# Designing a minibinder for a Buchnera amidase

The target is the putative N-acetylmuramoyl-L-alanine amidase of Buchnera aphidicola subsp. Baizongia pistaciae.

Target sequence: MIIAIDAGHGGQDPGAIGKNKFQEKNITLSIAKKLTKLLNHTNFFKAVMIRRGNYFLSVFKRTQIAEKYHANLLISIHANSSKNRKISGVSIWVLPKNVHNTRIQKHKLNKKTKNIHKKINTKTSKFKNFYEIEYDLAKIIIQELRKVSTLNQKKPKYAKFGILKFSQFPSILVETGFISNPIEEQHLNKKFYQNLISKSISIALKKYFLKRIKQYN

Starting binder: MELLLAFLLGLRPEGFAGDPKAMQIMREMKEAAQEFAKKYPDENDPAYDREFRKLMKTVQRLLARL

Structure prediction before any mutation:
Amino acid sequence: MIIAIDAGHGGQDPGAIGKNKFQEKNITLSIAKKLTKLLNHTNFFKAVMIRRGNYFLSVFKRTQIAEKYHANLLISIHANSSKNRKISGVSIWVLPKNVHNTRIQKHKLNKKTKNIHKKINTKTSKFKNFYEIEYDLAKIIIQELRKVSTLNQKKPKYAKFGILKFSQFPSILVETGFISNPIEEQHLNKKFYQNLISKSISIALKKYFLKRIKQYN
Amino acid sequence: MELLLAFLLGLRPEGFAGDPKAMQIMREMKEAAQEFAKKYPDENDPAYDREFRKLMKTVQRLLARL
């Protein structure tokens, strides 16, 4: 299982900047590195980083890099911002169901995944989009993250983010907290909190696949 | 690995239903996963990752028989 880890922003794009001048691009890279290390330690997941340093990548380039690595799943790491500096908590974002149908029609799977999809699609056509996978995974990630952080919302949120919209594989976006909130800004910059978030996502991935095996009929 | 990925993504070929070999293999995978979940309920157990990896190898081996 190849998982692309997308550290949001980078280089000339700092992302959001907190009151204490911590930059989203550095927080996302630190969390992505820790998550990548945890997943690779399992020897079942193979995590690949889209960016490994402080440089800019367009959304299009990020999706191309993930395709080059033959990613089966993408996890984008961000930190949120609001004009209301009291807003807090983690959230998980997925593509709306209706946009999924358009994505599948416009973009082809990579050669390896395309071959599996062709064989299965002739006989099981009702599984044409990734919405059910993304939503179920996002729910399990929320369940793990609520053990270690405040939730912004109890359910997955929907957005047409470019990294979700243009990906050719199941993709989710994790907002790890609000950098605009001074308390959460401090937590987001601490190694201890970054480890807790990364571990929760790693556990959630294992639990998701365990659930799929246990519930297969 | 391709079949494992399709299975975990909820994609399966038609013809699995009613095939005795395929149905037996699916039962064996389900039982192995249930046994793992019963024996290692705590994801913070130091053995959890090791035993999860063993389970995934067992699932891969069972799927290779199809």

All structures and binding changes here are computational predictions, unconfirmed by measurement.

## Helices 1 and 2 and their neighbouring loops

Problem: Would L3W/F7Q/Q34E be expected to bind less well than the starting design?

Solution: No, better binding is expected, and this variant becomes the working design. Binder F7 lies against target I213 and Y216, whereas Q7 keeps the Y216 contact and adds a hydrogen bond to it. Binder position 3 has no steady partner either way, and E34 stays against target K214, whose charge may suit it. The pose shifts, and no single mutation can be credited.

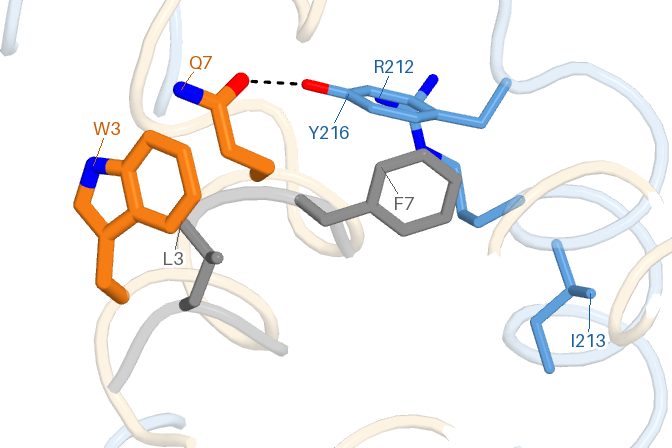
F7Q and L3W with target R212, I213 and Y216; old side chains are gray, new ones orange and target residues blue. Each close-up shows one of several predicted models, with close polar atoms joined by dashes; the text follows the consensus of the predictions, so the two can differ.

Problem: How is L5Y predicted to bind compared with the working design?

Solution: Predicted binding is about the same, so L5 stays. The leucine rests on target F44, and the larger tyrosine also reaches target M1, apparently without benefit.

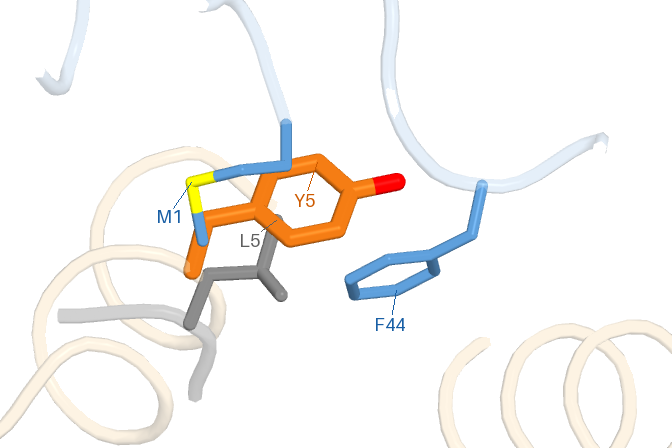
L5Y with target M1 and F44.

Problem: Should K30R be considered a gain-of-binding variant?

Solution: No, it is predicted to be neutral and is set aside. Both side chains lie along target K214. Arginine adds a hydrogen bond to target N217, but binder G10 loses its backbone bond to target N129, possibly an even trade.

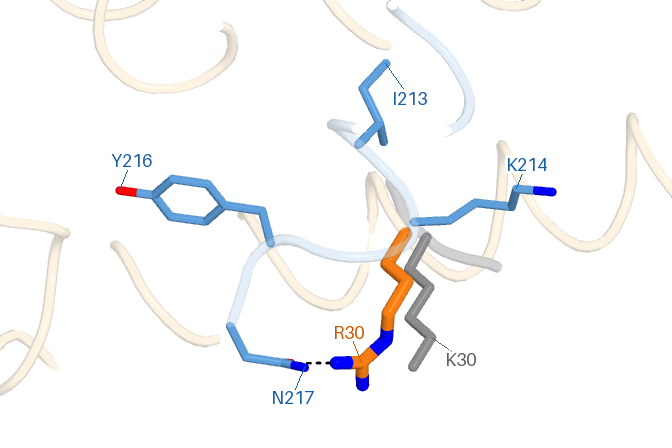
K30R with target I213, K214, Y216 and N217.

Problem: Is weaker binding predicted for L11V?

Solution: No, comparable binding is predicted, and L11 remains. Leucine meets target F130 and I133, while the shorter valine meets target N129, suggesting that those hydrophobic contacts are dispensable.

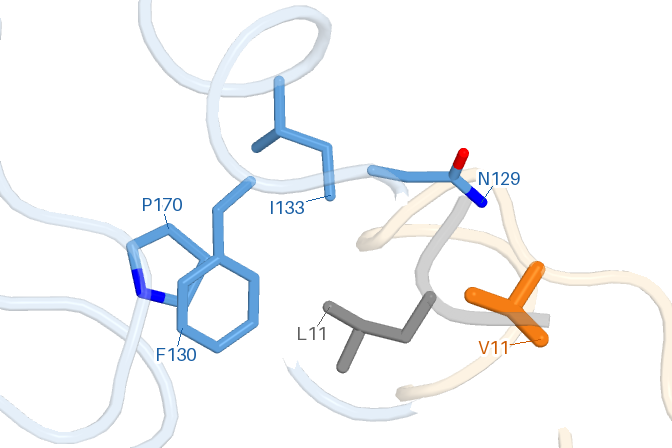
L11V with target N129, F130, I133 and P170.

Problem: How does Q7F/N44D/M56I compare with the working design?

Solution: Its modelled binding is similar, and it is not adopted. Binder F7 gives up the side-chain hydrogen bond to target Y216 but touches target I116 and Y216. Binder position 44, previously unengaged, gains a salt bridge to target K199. Binder M56 rests on target F44, whereas I56 only grazes target I213. Gains and losses may cancel in the shifted pose.

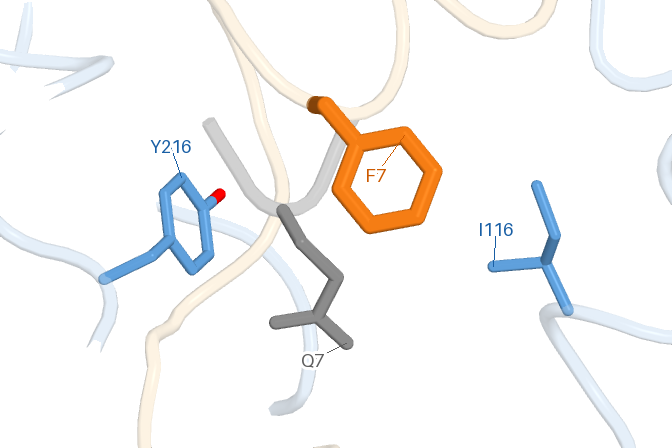
Q7F with target I116 and Y216, the old binder overlaid on the new pose.

Problem: Does E43P count as a gain-of-binding variant?

Solution: Yes, a gain is predicted, and P43 joins the working design. Binder E43 forms salt bridges with target K147 and K207 but sits near the like-charged target E144. Proline keeps only the contact with target I203. Relief of repulsion, or a stiffer loop, may outweigh the lost bridges.

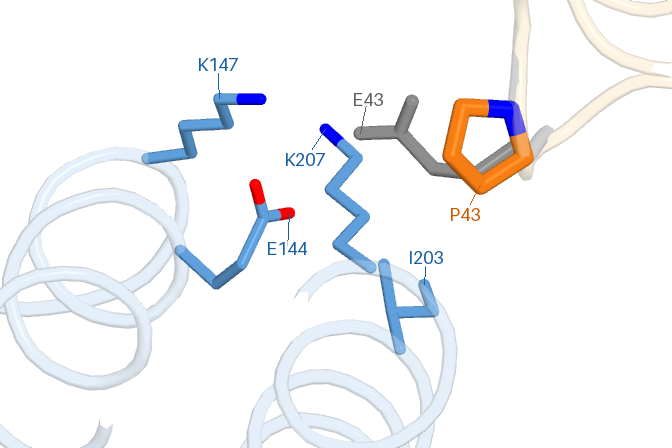
E43P with target E144, K147, I203 and K207.

## Around target F44, F209 and Y216

Problem: Would L8D/Q60L be expected to bind less well?

Solution: Yes, weaker binding is expected, and both mutations are dropped. Binder L8 contacts target F209 and hydrogen-bonds through its backbone to target R212, while D8 holds no steady contact. Binder L60 still touches target F44 but cannot make glutamine's bond to the target N43 backbone. The pose shifts, and either the charge near a hydrophobic surface or the missing bond could be responsible.

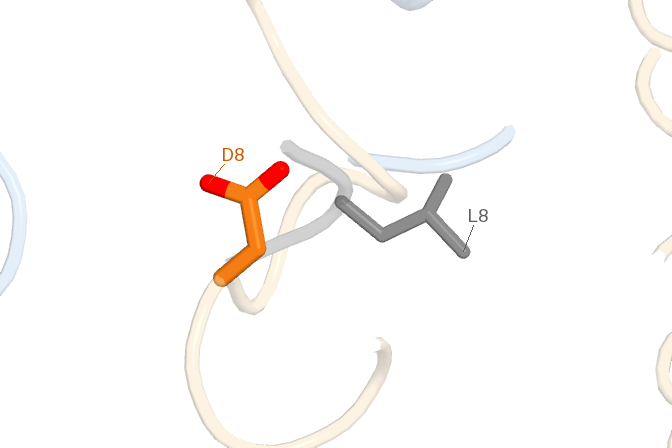
L8D, the old binder overlaid on the new pose, with no target residue close enough to draw.

Problem: How is A37V/M56G expected to bind relative to the working design?

Solution: It is predicted to bind more tightly, and both mutations are carried forward. Binder A37 only brushes target K214, whereas V37 settles against target L210. Binder M56 contacts target F44 and F209, while G56 merely skims target T42, N43 and F44. The pose shifts, bringing binder L8 onto target M1. Valine may add hydrophobic contact while glycine lets the helices resettle, but their effects are not separated.

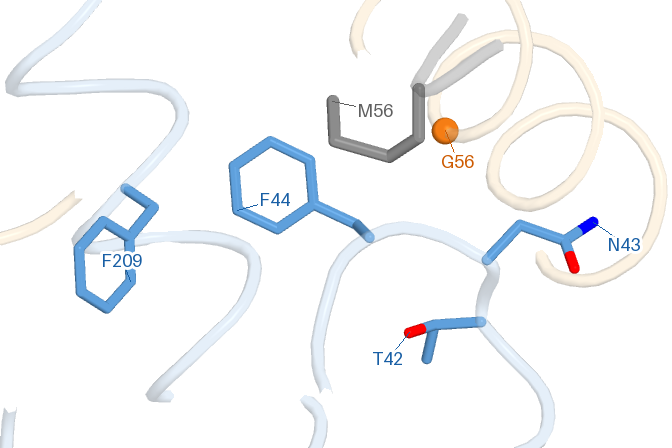
M56G with target T42, N43, F44 and F209.

Problem: Should M26I be considered a gain-of-binding variant?

Solution: No, the computed effect is neutral, so M26 stays. Although the pose moves, both residues lean on target Y216, which seems to accept either hydrophobic shape.

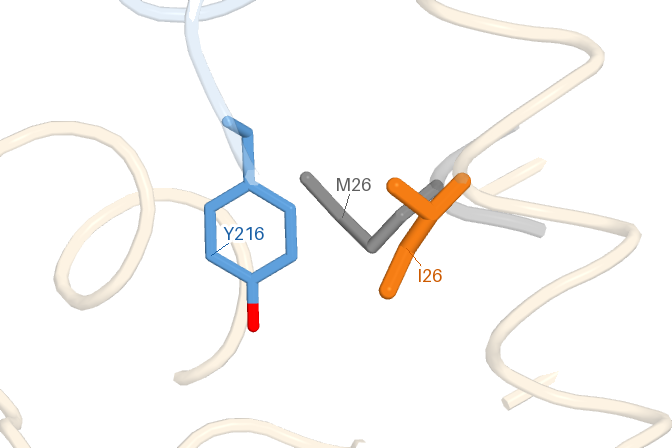
M26I with target Y216.

## Helix 1, its flanking loops and the helix 3 edge

Problem: Would P13S be expected to weaken binding?

Solution: No, comparable binding is expected, and P13 is retained. Proline has no steady target partner, and serine only grazes target F127 in a shifted pose, so this position appears peripheral.

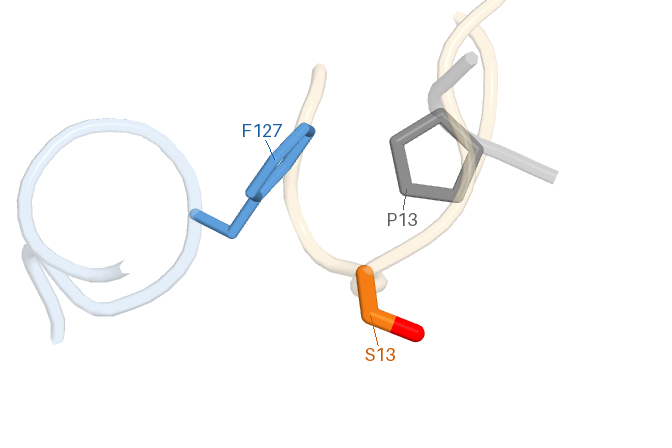
P13S with target F127, the old binder overlaid on the new pose.

Problem: How does the modelled binding of L8Y/L9H compare with that of the working design?

Solution: The variant is predicted to bind more weakly and is discarded. Binder L8 nestles against target M1 and I133. Tyrosine loses I133 but hydrogen-bonds to the backbone of target M1 and F44. Binder H9 loses leucine's faint contacts with target M1 and N72, and the pose shifts. The new bonds may not repay the lost hydrophobic contact, though neither mutation is tested alone.

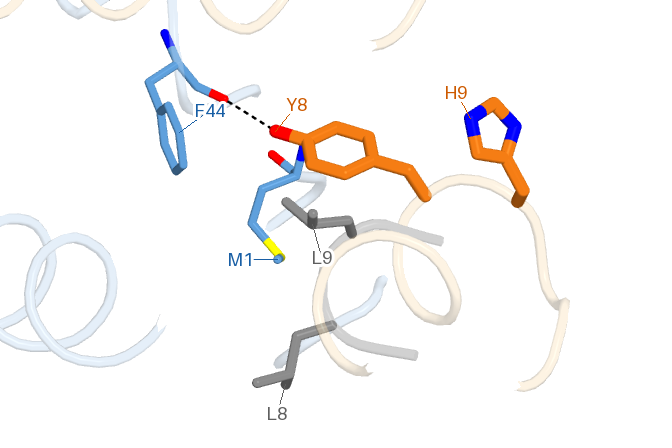
L8Y and L9H with target M1 and F44, the old binder overlaid on the new pose.

Problem: Is E2D/Q60N a gain-of-binding variant?

Solution: No, it is neutral in the prediction, and the working design stands. Binder E2 has no steady contact, and D2 scarcely reaches target K119. Binder N60 preserves glutamine's hydrogen bond to the target N43 backbone, so either amide seems to serve.

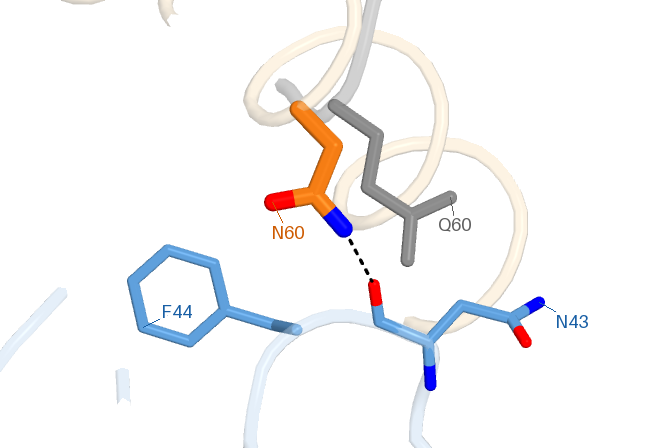
Q60N with target N43 and F44.

Problem: Would Q7F/G10S/M23A be expected to bind less well?

Solution: Yes, far weaker binding is predicted, and the variant is rejected. In the working design, the binder Q7 backbone bonds to target N72, while binder G10 and M23 lightly touch target N72 and Y216, respectively. The variant cannot be placed reliably on the target, so contacts cannot explain the loss.

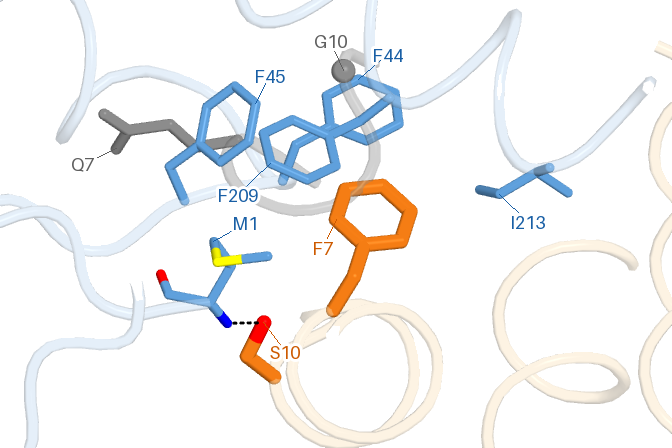
Q7F and G10S with target M1, F44, F45, F209 and I213, the old binder overlaid on the new pose.

Problem: How does L5Y/M29I compare with the working design?

Solution: Modelled binding is about equal, and neither mutation is kept. Binder L5 skims target R212 and I213. In the shifted pose, Y5 lies against target M1 and F44 and bonds to their backbones, again with no evident benefit. Binder position 29 contacts target I213 as either residue.

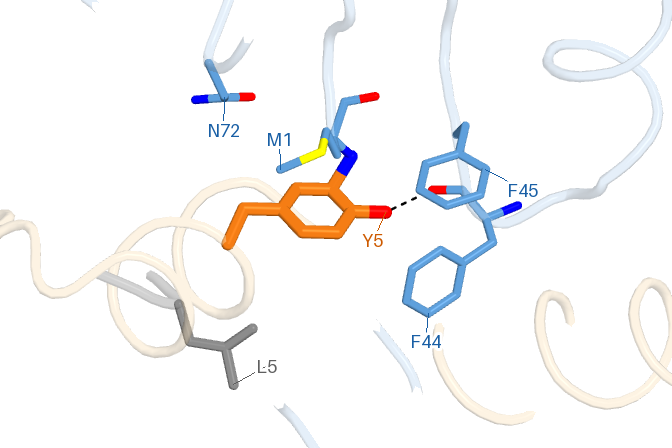
L5Y with target M1, F44, F45 and N72, the old binder overlaid on the new pose.

Problem: Should Q7F/M26I be considered a gain-of-binding variant?

Solution: No, it is predicted to lose binding and is dropped. Binder position 7 trades its backbone bond to target N72 for contact with target Y216, which binder position 26 still touches. As the pose shifts, binder M29 leaves target I213 and binder P43 leaves target K207. Since M26I alone is neutral, Q7F is the likelier cause, although the neutral Q7F/N44D/M56I suggests that context matters.

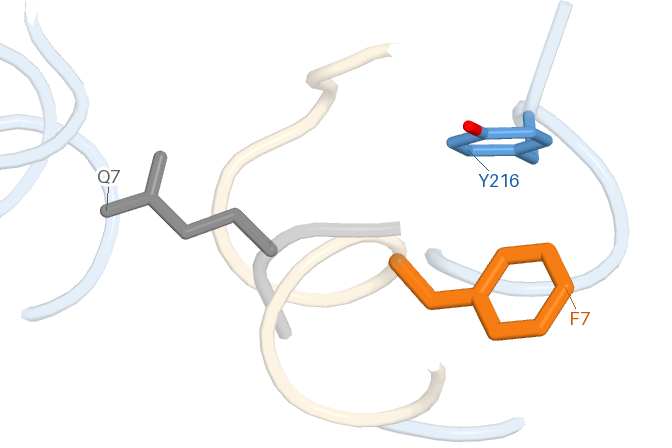
Q7F with target Y216, the old binder overlaid on the new pose.

Problem: Is weaker binding expected from M1I/R53Q?

Solution: Yes, slightly weaker binding is predicted, so neither mutation is adopted. Binder M1 brushes target N217, while I1 has no steady partner. Binder Q53 keeps arginine's contacts with target H41, T42 and N43 and adds a bond to the H41 backbone. These changes do not readily explain the dip, but binder L8 also leaves target M1, and binder M29 leaves target I213.

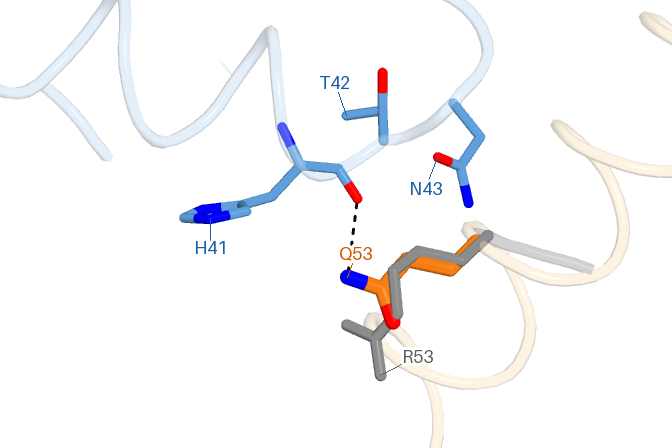
R53Q with target H41, T42 and N43.

## The whole interface

The best design carries L3W/F7Q/Q34E/A37V/E43P/M56G. It is predicted to bind far better than the starting design, with a confidently modelled interface.

Final binder: MEWLLAQLLGLRPEGFAGDPKAMQIMREMKEAAEEFVKKYPDPNDPAYDREFRKLGKTVQRLLARL

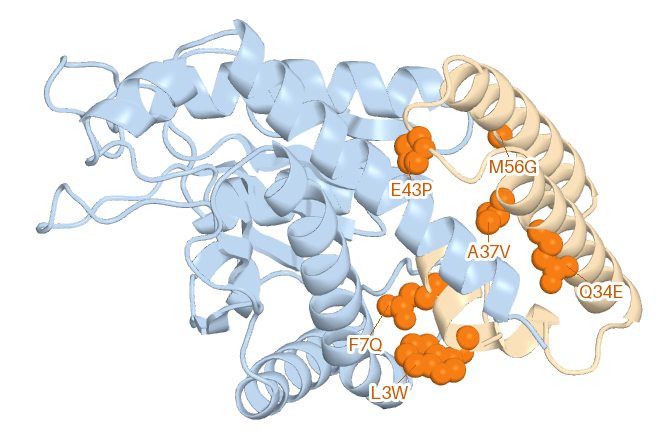
The final complex, with the target pale blue, the binder pale orange and side chains that differ from the start as orange spheres.

The predictions favor hydrophobic side chains along the target's C-terminal helix and tail: binder M26 on Y216, M29 and A33 on I213, and F36 and V37 on L210. Binder F52 spans target T42, F44, F45, K206 and L210, while binder L4 and L8 cover target I133. Polar contacts complete the modelled interface, with binder D49 pairing with target K199 and K206, and an amide at binder position 60 bonding to the target N43 backbone.

On the binder, the predictions favor proline over glutamate at 43, the only gain traced to a single mutation. They also favor glutamine at 7, and valine at 37 together with glycine at 56. They disfavor the combinations that replace L8 with aspartate or tyrosine, and most that restore F7. An added hydrogen bond or salt bridge does not by itself assure better predicted binding to this target.